A tryptophan sits on one of the β-strands of dTDP-4-dehydrorhamnose 3,5-epimerase from Undibacterium, offering its broad, flat ring to anything that settles alongside. That ring and the strands around it formed the site for a 90-residue minibinder. All structures and binding outcomes here came from computational prediction, and none was measured.

The target: MSGQNGLVAKPTAISGLYVVERIKRGDQRGFFERIFCADTMQTLGWEGPIAQINHSFTAQQGTVRGLHYQLTPYAESKLVSCFAGAVWDVVVDVRHGSSSFLQHVAIELSAQNQTSLLIPPGCAHGFQTLTDKVDMFYCHSAKYAPDYEAGLNAFDTRLGLTWPLSVTQRSERDNGFAFMTENFEGVKL

The starting binder: MSLIEVIIREDGRDRRVVIPADERMEPDNAAFVFRRGDQEVYIYRRRGGFFVILKRGNTTIYYGFRGDEASFDFGDVRFRLRFIPAHRRR

Modelled complex:
Amino acid sequence: MSGQNGLVAKPTAISGLYVVERIKRGDQRGFFERIFCADTMQTLGWEGPIAQINHSFTAQQGTVRGLHYQLTPYAESKLVSCFAGAVWDVVVDVRHGSSSFLQHVAIELSAQNQTSLLIPPGCAHGFQTLTDKVDMFYCHSAKYAPDYEAGLNAFDTRLGLTWPLSVTQRSERDNGFAFMTENFEGVKL
Amino acid sequence: MSLIEVIIREDGRDRRVVIPADERMEPDNAAFVFRRGDQEVYIYRRRGGFFVILKRGNTTIYYGFRGDEASFDFGDVRFRLRFIPAHRRR
Repeated sequence: MSGQNGLVAKPTAISGLYVVERIKRGDQRGFFERIFCADTMQTLGWEGPIAQINHSFTAQQGTVRGLHYQLTPYAESKLVSCFAGAVWDVVVDVRHGSSSFLQHVAIELSAQNQTSLLIPPGCAHGFQTLTDKVDMFYCHSAKYAPDYEAGLNAFDTRLGLTWPLSVTQRSERDNGFAFMTENFEGVKL
Repeated sequence: MSLIEVIIREDGRDRRVVIPADERMEPDNAAFVFRRGDQEVYIYRRRGGFFVILKRGNTTIYYGFRGDEASFDFGDVRFRLRFIPAHRRR
């Protein structure tokens, strides 16, 4: 993508998952950067308007959140950005029938590296904070639907994930996600 | 001995590199390293899959691929990987 709308998207080996670089423009007053552009996101597979924008603050380095996704009919695209601190961000493809089923991408997202991640429906998302005092922002294409939420245990050895730091905190919910069985089929879209 | 086949498409040409693989599956070093300009690719055979590190500038992306085959692009260079177990080499 050319960056015409202040965003440069680079594909990954997981179809529909893009690394999105934000272009800062600035001077001595500060800077401007575009976070979301509807035209750009539509060309990358985003359907419909933004349904929600959410902010999370995570105080402690080494905290792991996730991995989370929503089931059909509330499967969603997400655009995930870090605006304070840094995270190790992880996406796992859980789309039933995908050629990249259970494969993953990991990448650092930070305020400094101007990098967002566009995650297609049917992928599980989580992160580990690499610093204290992390602010994450999320654009969602579907509403939070608690009856349709699902997760993977971040430490399930079947996922083959490597977390760069010792784990300092996890929620009871995230810690309680079941480990996958051999028959795990993911999400049908 | 098991092998890793790496096919690299660059400037419209394929080239093939074949590398011995450590069957103990937890090597400390990458099995293959590709460098072009500021782009680096590190390929490991681990845990019944491939782990791949792509570096350019300040950006590093990790891939976890499963099974005996993987394919990915890095810029205009395409990589195809295949693990060939010792009992299937011909």

In the starting model, the binder's sixth strand paired with a target strand through backbone hydrogen bonds, binder Y62 to target A106 and binder G64 to target H104. Each variant carried one or two swaps in the best binder so far, called the parent.

The first variant combined G64Y and R66K. Binder G64 was part of that strand pairing, while R66 lay against target L102 and hydrogen-bonded to the backbone of R158. The predicted effect was strongly negative, and the start remained the parent. No reliable binding pose emerged. A tyrosine may not fit where glycine sat, or lysine may fail to replace arginine's contacts; the two effects could not be separated.

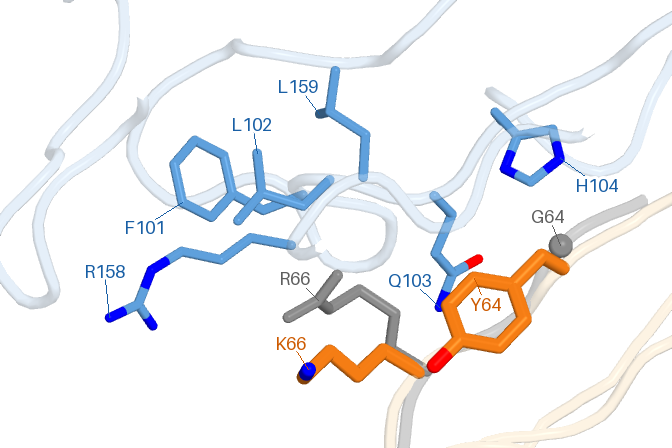
G64Y and R66K laid onto the parent's pose near target L102, H104 and R158, with old side chains gray, new ones orange and target residues blue. Here and below, any dashes link polar atoms that lie close in one sampled model; a bond that most other predictions lack is treated as absent in the text.

Next came R56D, on the binder's fifth strand, where the arginine had sat close to the positive charge of target K10. The swap was computed to be favorable and was carried forward. The aspartate only grazed K10 in this model, although later parents showed a salt bridge between them. Relief of charge repulsion was the likely benefit.

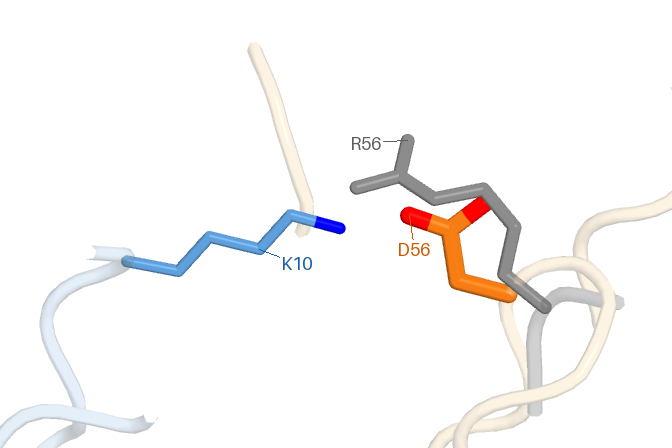
R56D beside target K10.

A21D changed a binder loop residue that had no lasting contact with the target. It was predicted to be neutral and was not kept. The aspartate made no stable contact either.

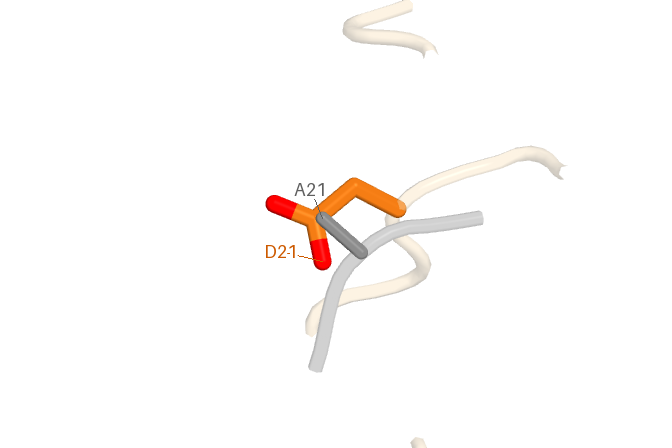
A21D, with no target residue near enough to draw.

F51Y and F65L were tried together. Binder F51, on the fifth strand, had no consistent partner, while F65, on the sixth, rested on target A13 and Q103. The predicted effect was positive, and this became the parent. Y51 brushed target W88 and H104, L65 kept only the Q103 contact, and binder R66 gained a backbone hydrogen bond to Q103. The smaller leucine may have let the strand settle, but either swap could have been responsible.

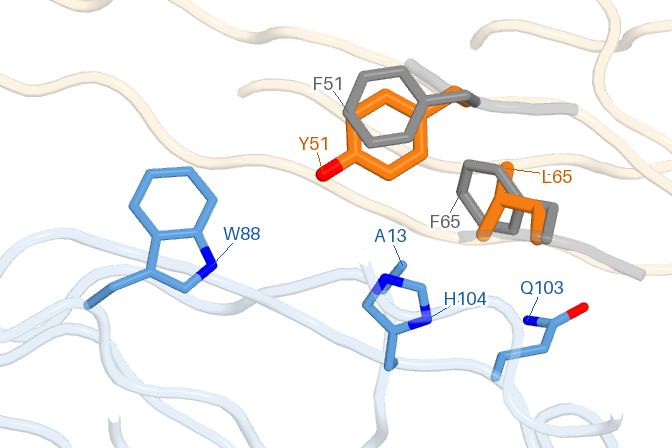
F51Y and F65L among target A13, W88, Q103 and H104.

Y63F and G64A altered neighbors in the paired strand. Binder Y63 had nestled against target T12, A13 and V105 and hydrogen-bonded to the A13 backbone, while G64 was bonded to H104. The pair was predicted to be severely deleterious and was dropped. The binder could no longer be placed with confidence. Losing the hydroxyl may have mattered, as may crowding from the added methyl, which would fit the earlier result when G64 was replaced.

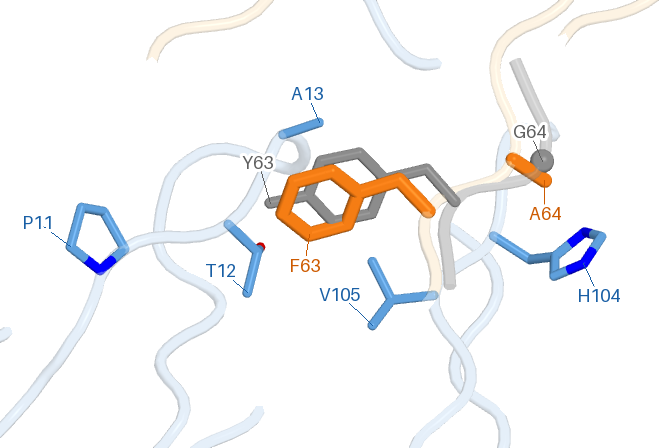
Y63F and G64A with target T12, A13, H104 and V105.

I61V shortened a sixth-strand side chain that leaned on target V19. The computed result was essentially unchanged, so isoleucine stayed. Valine made only glancing contact with target V19, V105, A106 and I107, suggesting that a slightly looser fit was tolerable here.

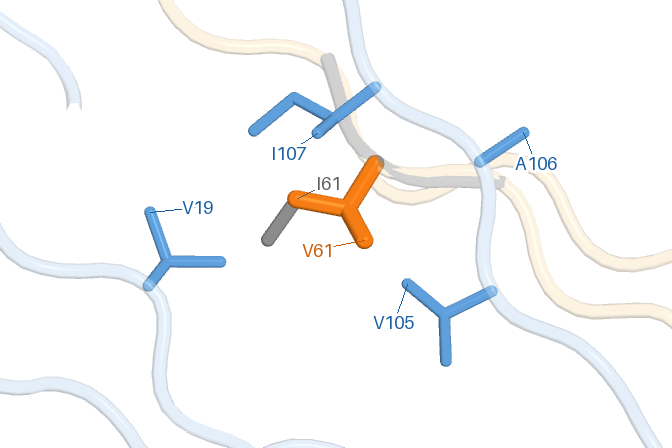
I61V near target V19, V105, A106 and I107.

On the binder's fourth strand, R46K replaced an arginine that hydrogen-bonded to target T162. The swap was predicted to be neutral, and the parent stood. Lysine lost that bond and just reached target G160, so the bond probably contributed little.

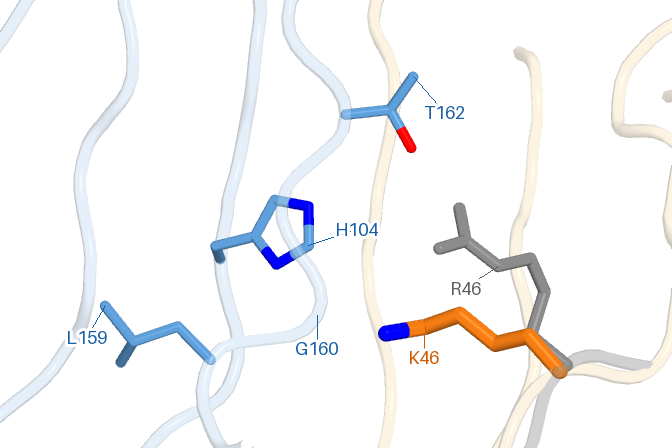
R46K with target H104, L159, G160 and T162.

Y63Q exchanged the binder ring that lay against target T12, A13 and V105 for a flexible amide. It was computed to be unfavorable and was set aside. Glutamine still touched A13 and bonded to its backbone, and binder T59 gained a hydrogen bond to target E21, but the packing against T12 and V105 was gone. The position seemed to need the ring's broad surface, which a hydrogen bond could not replace.

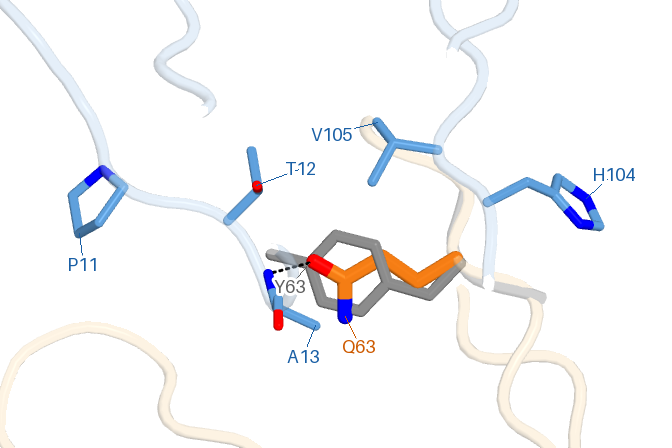
Y63Q facing target T12, A13 and V105.

F72R put a charge on the binder's seventh strand, where phenylalanine had only skimmed target A13. The predicted effect was large and negative, so F72 was retained. Arginine pressed against A13 and hydrogen-bonded to its backbone and to target Q103, while binder Y51 and I61 gained contacts with target H104 and V105, respectively. However, the salt bridge from binder D56 to target K10 disappeared, as did the contacts from binder R66 to Q103. Those losses, or the cost of partly burying a charge, may have outweighed the new bonds.

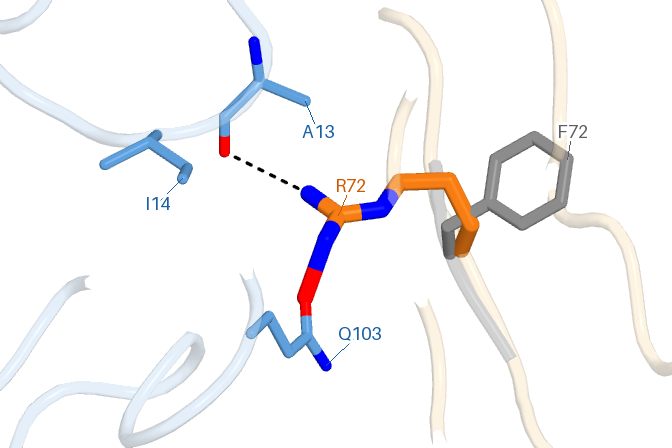
F72R near target A13, I14 and Q103, with the parent laid onto the variant's pose.

Another variant joined E26N, in a binder loop, with G49I, on the fifth strand. Neither original residue had a regular contact with the target. Together they were predicted to be beneficial, and both entered the parent. N26 remained out of contact, I49 lightly touched target L159 and G160, and binder Y51 gained a hydrogen bond to the G160 backbone. Binder R46 lost its bond to target T162, and R66 let go of target Q103. Isoleucine suits β-strands better than glycine and may have steadied this one, though neither swap was tested alone.

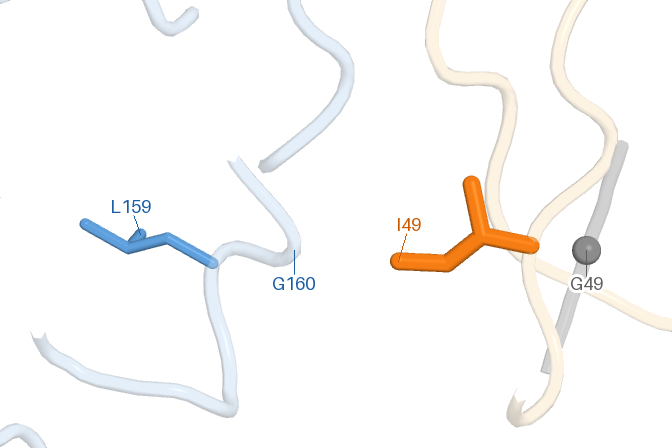
G49I beside target L159 and G160.

F34Y and D56E followed. Binder F34, on the third strand, lay outside the interface, while D56 formed the salt bridge with target K10. The predicted effect was negligible, and neither swap was adopted. Y34 stayed out of contact and E56 preserved the bridge, which suggested that charge mattered more than length at position 56.

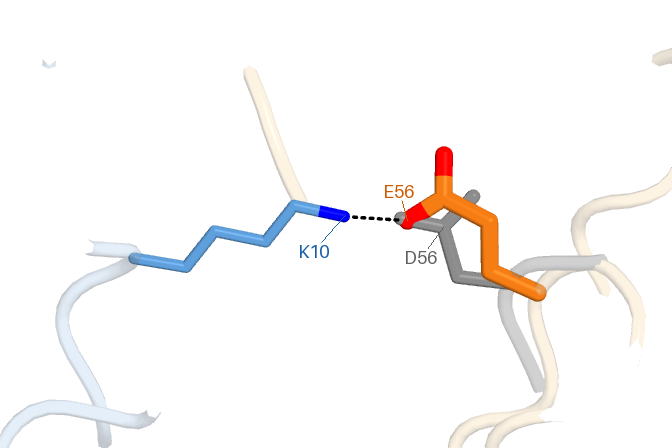
D56E opposite target K10.

A30P, in a binder loop, came with D73N, on the seventh strand; neither position engaged the target. This variant was computed to be neutral and left the parent in place. The new residues formed no persistent contacts either, which probably explained the result.

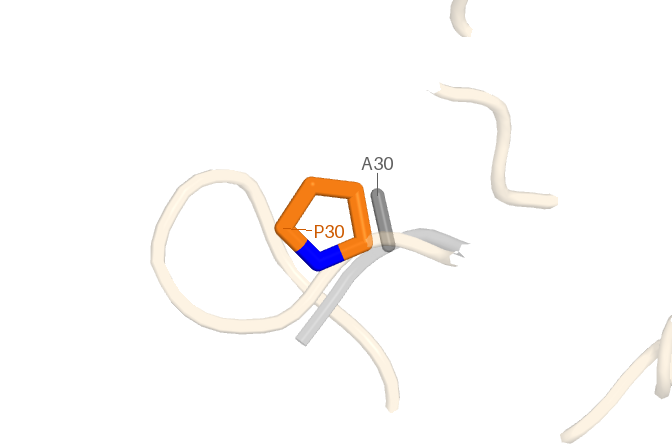
A30P, with no target residue within drawing distance.

Y62I replaced the binder tyrosine that packed against target W88 and A106 and paired with the A106 backbone. The prediction hardly moved, and tyrosine was kept. Isoleucine preserved the W88 contact and the backbone bond. Elsewhere, binder I61 shifted from target V19 to I107, R66 regained target Q103, and Y63 lost its bond to target A13. These gains and losses may have roughly cancelled.

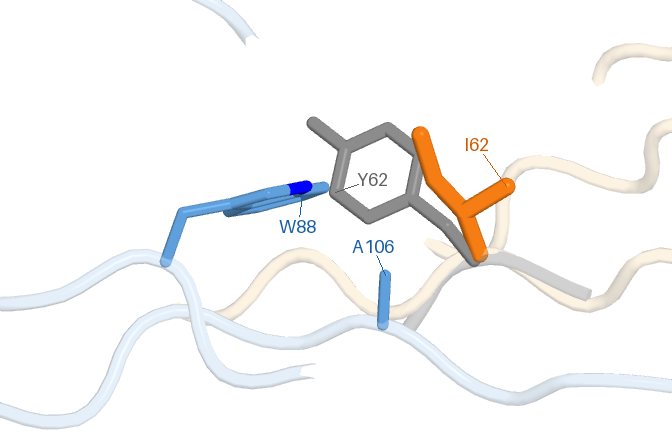
Y62I with target W88 and A106.

I61F and Y62F placed two phenylalanines in the sixth strand, where I61 had touched target V19 and Y62 had touched W88 and A106. The combination was computed to be unfavorable and was discarded. F61 spread across target K10, T12 and V19, and F62 kept the tyrosine's contacts, so the contacts alone did not explain the decline. Extra bulk at 61 or the missing hydroxyl at 62 could have contributed.

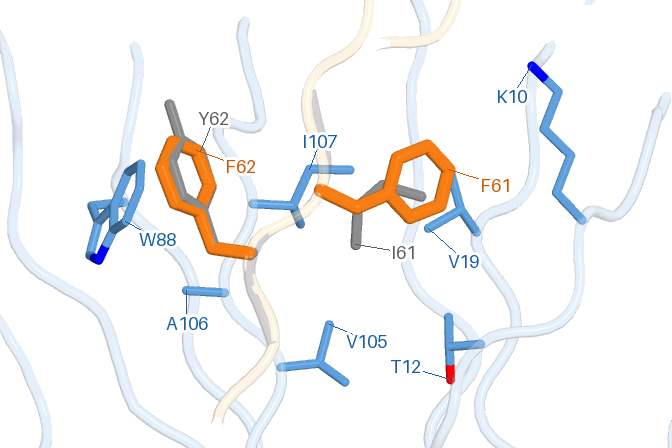
I61F and Y62F among target K10, T12, V19, W88 and A106.

Y62Q put a polar side chain in place of the binder ring resting on target W88 and A106. It was predicted to be neutral and was not carried forward. Glutamine still lay against W88, kept the backbone pairing and added a hydrogen bond to target T162. Binder I61 again moved from target V19 to I107 and R66 recovered target Q103, while D56 lost its salt bridge. An aromatic ring was apparently optional at 62.

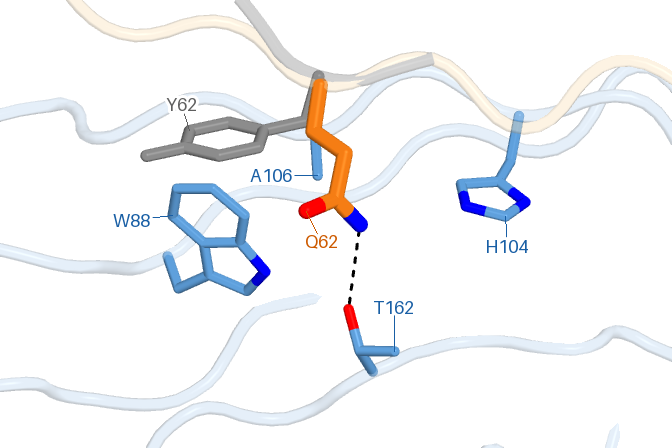
Y62Q near target W88, H104, A106 and T162.

The best design overall carried E26N, G49I, F51Y, R56D and F65L. It was computed to be far more favorable than the start, with a confidently predicted interface.

Its sequence: MSLIEVIIREDGRDRRVVIPADERMNPDNAAFVFRRGDQEVYIYRRRGIFYVILKDGNTTIYYGLRGDEASFDFGDVRFRLRFIPAHRRR

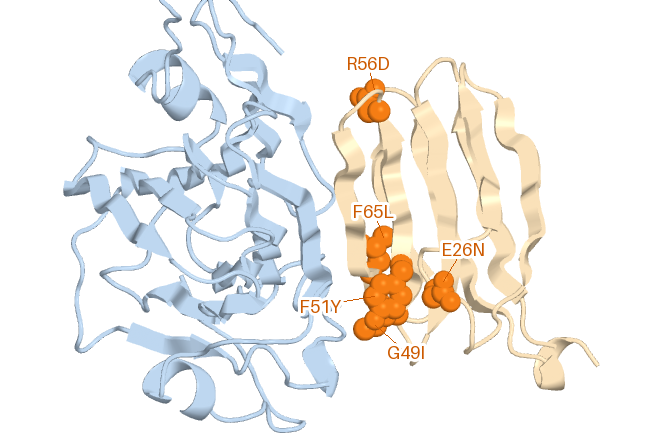
The final complex, with the target pale blue, the binder pale orange and side chains that differ from the start as orange spheres.

Against this target, the predictions favored a binder strand paired through Y62 and G64 with the backbone of target A106 and H104. Glycine was the safest choice at 64, although it was never swapped alone. Position 63 favored tyrosine against target T12, A13 and V105, whereas 62 accepted tyrosine, isoleucine or glutamine against W88. Isoleucine or valine suited 61 near target V19, and the best design placed L65 on target Q103 and R66 on L102 and R158.

On the neighboring strand, the predictions favored an acidic residue at 56 facing target K10, and the best design also had I49 and Y51 near target G160. They argued against a positive charge at 56, arginine at 72, glutamine at 63 and phenylalanines at both 61 and 62, even where such swaps added contacts.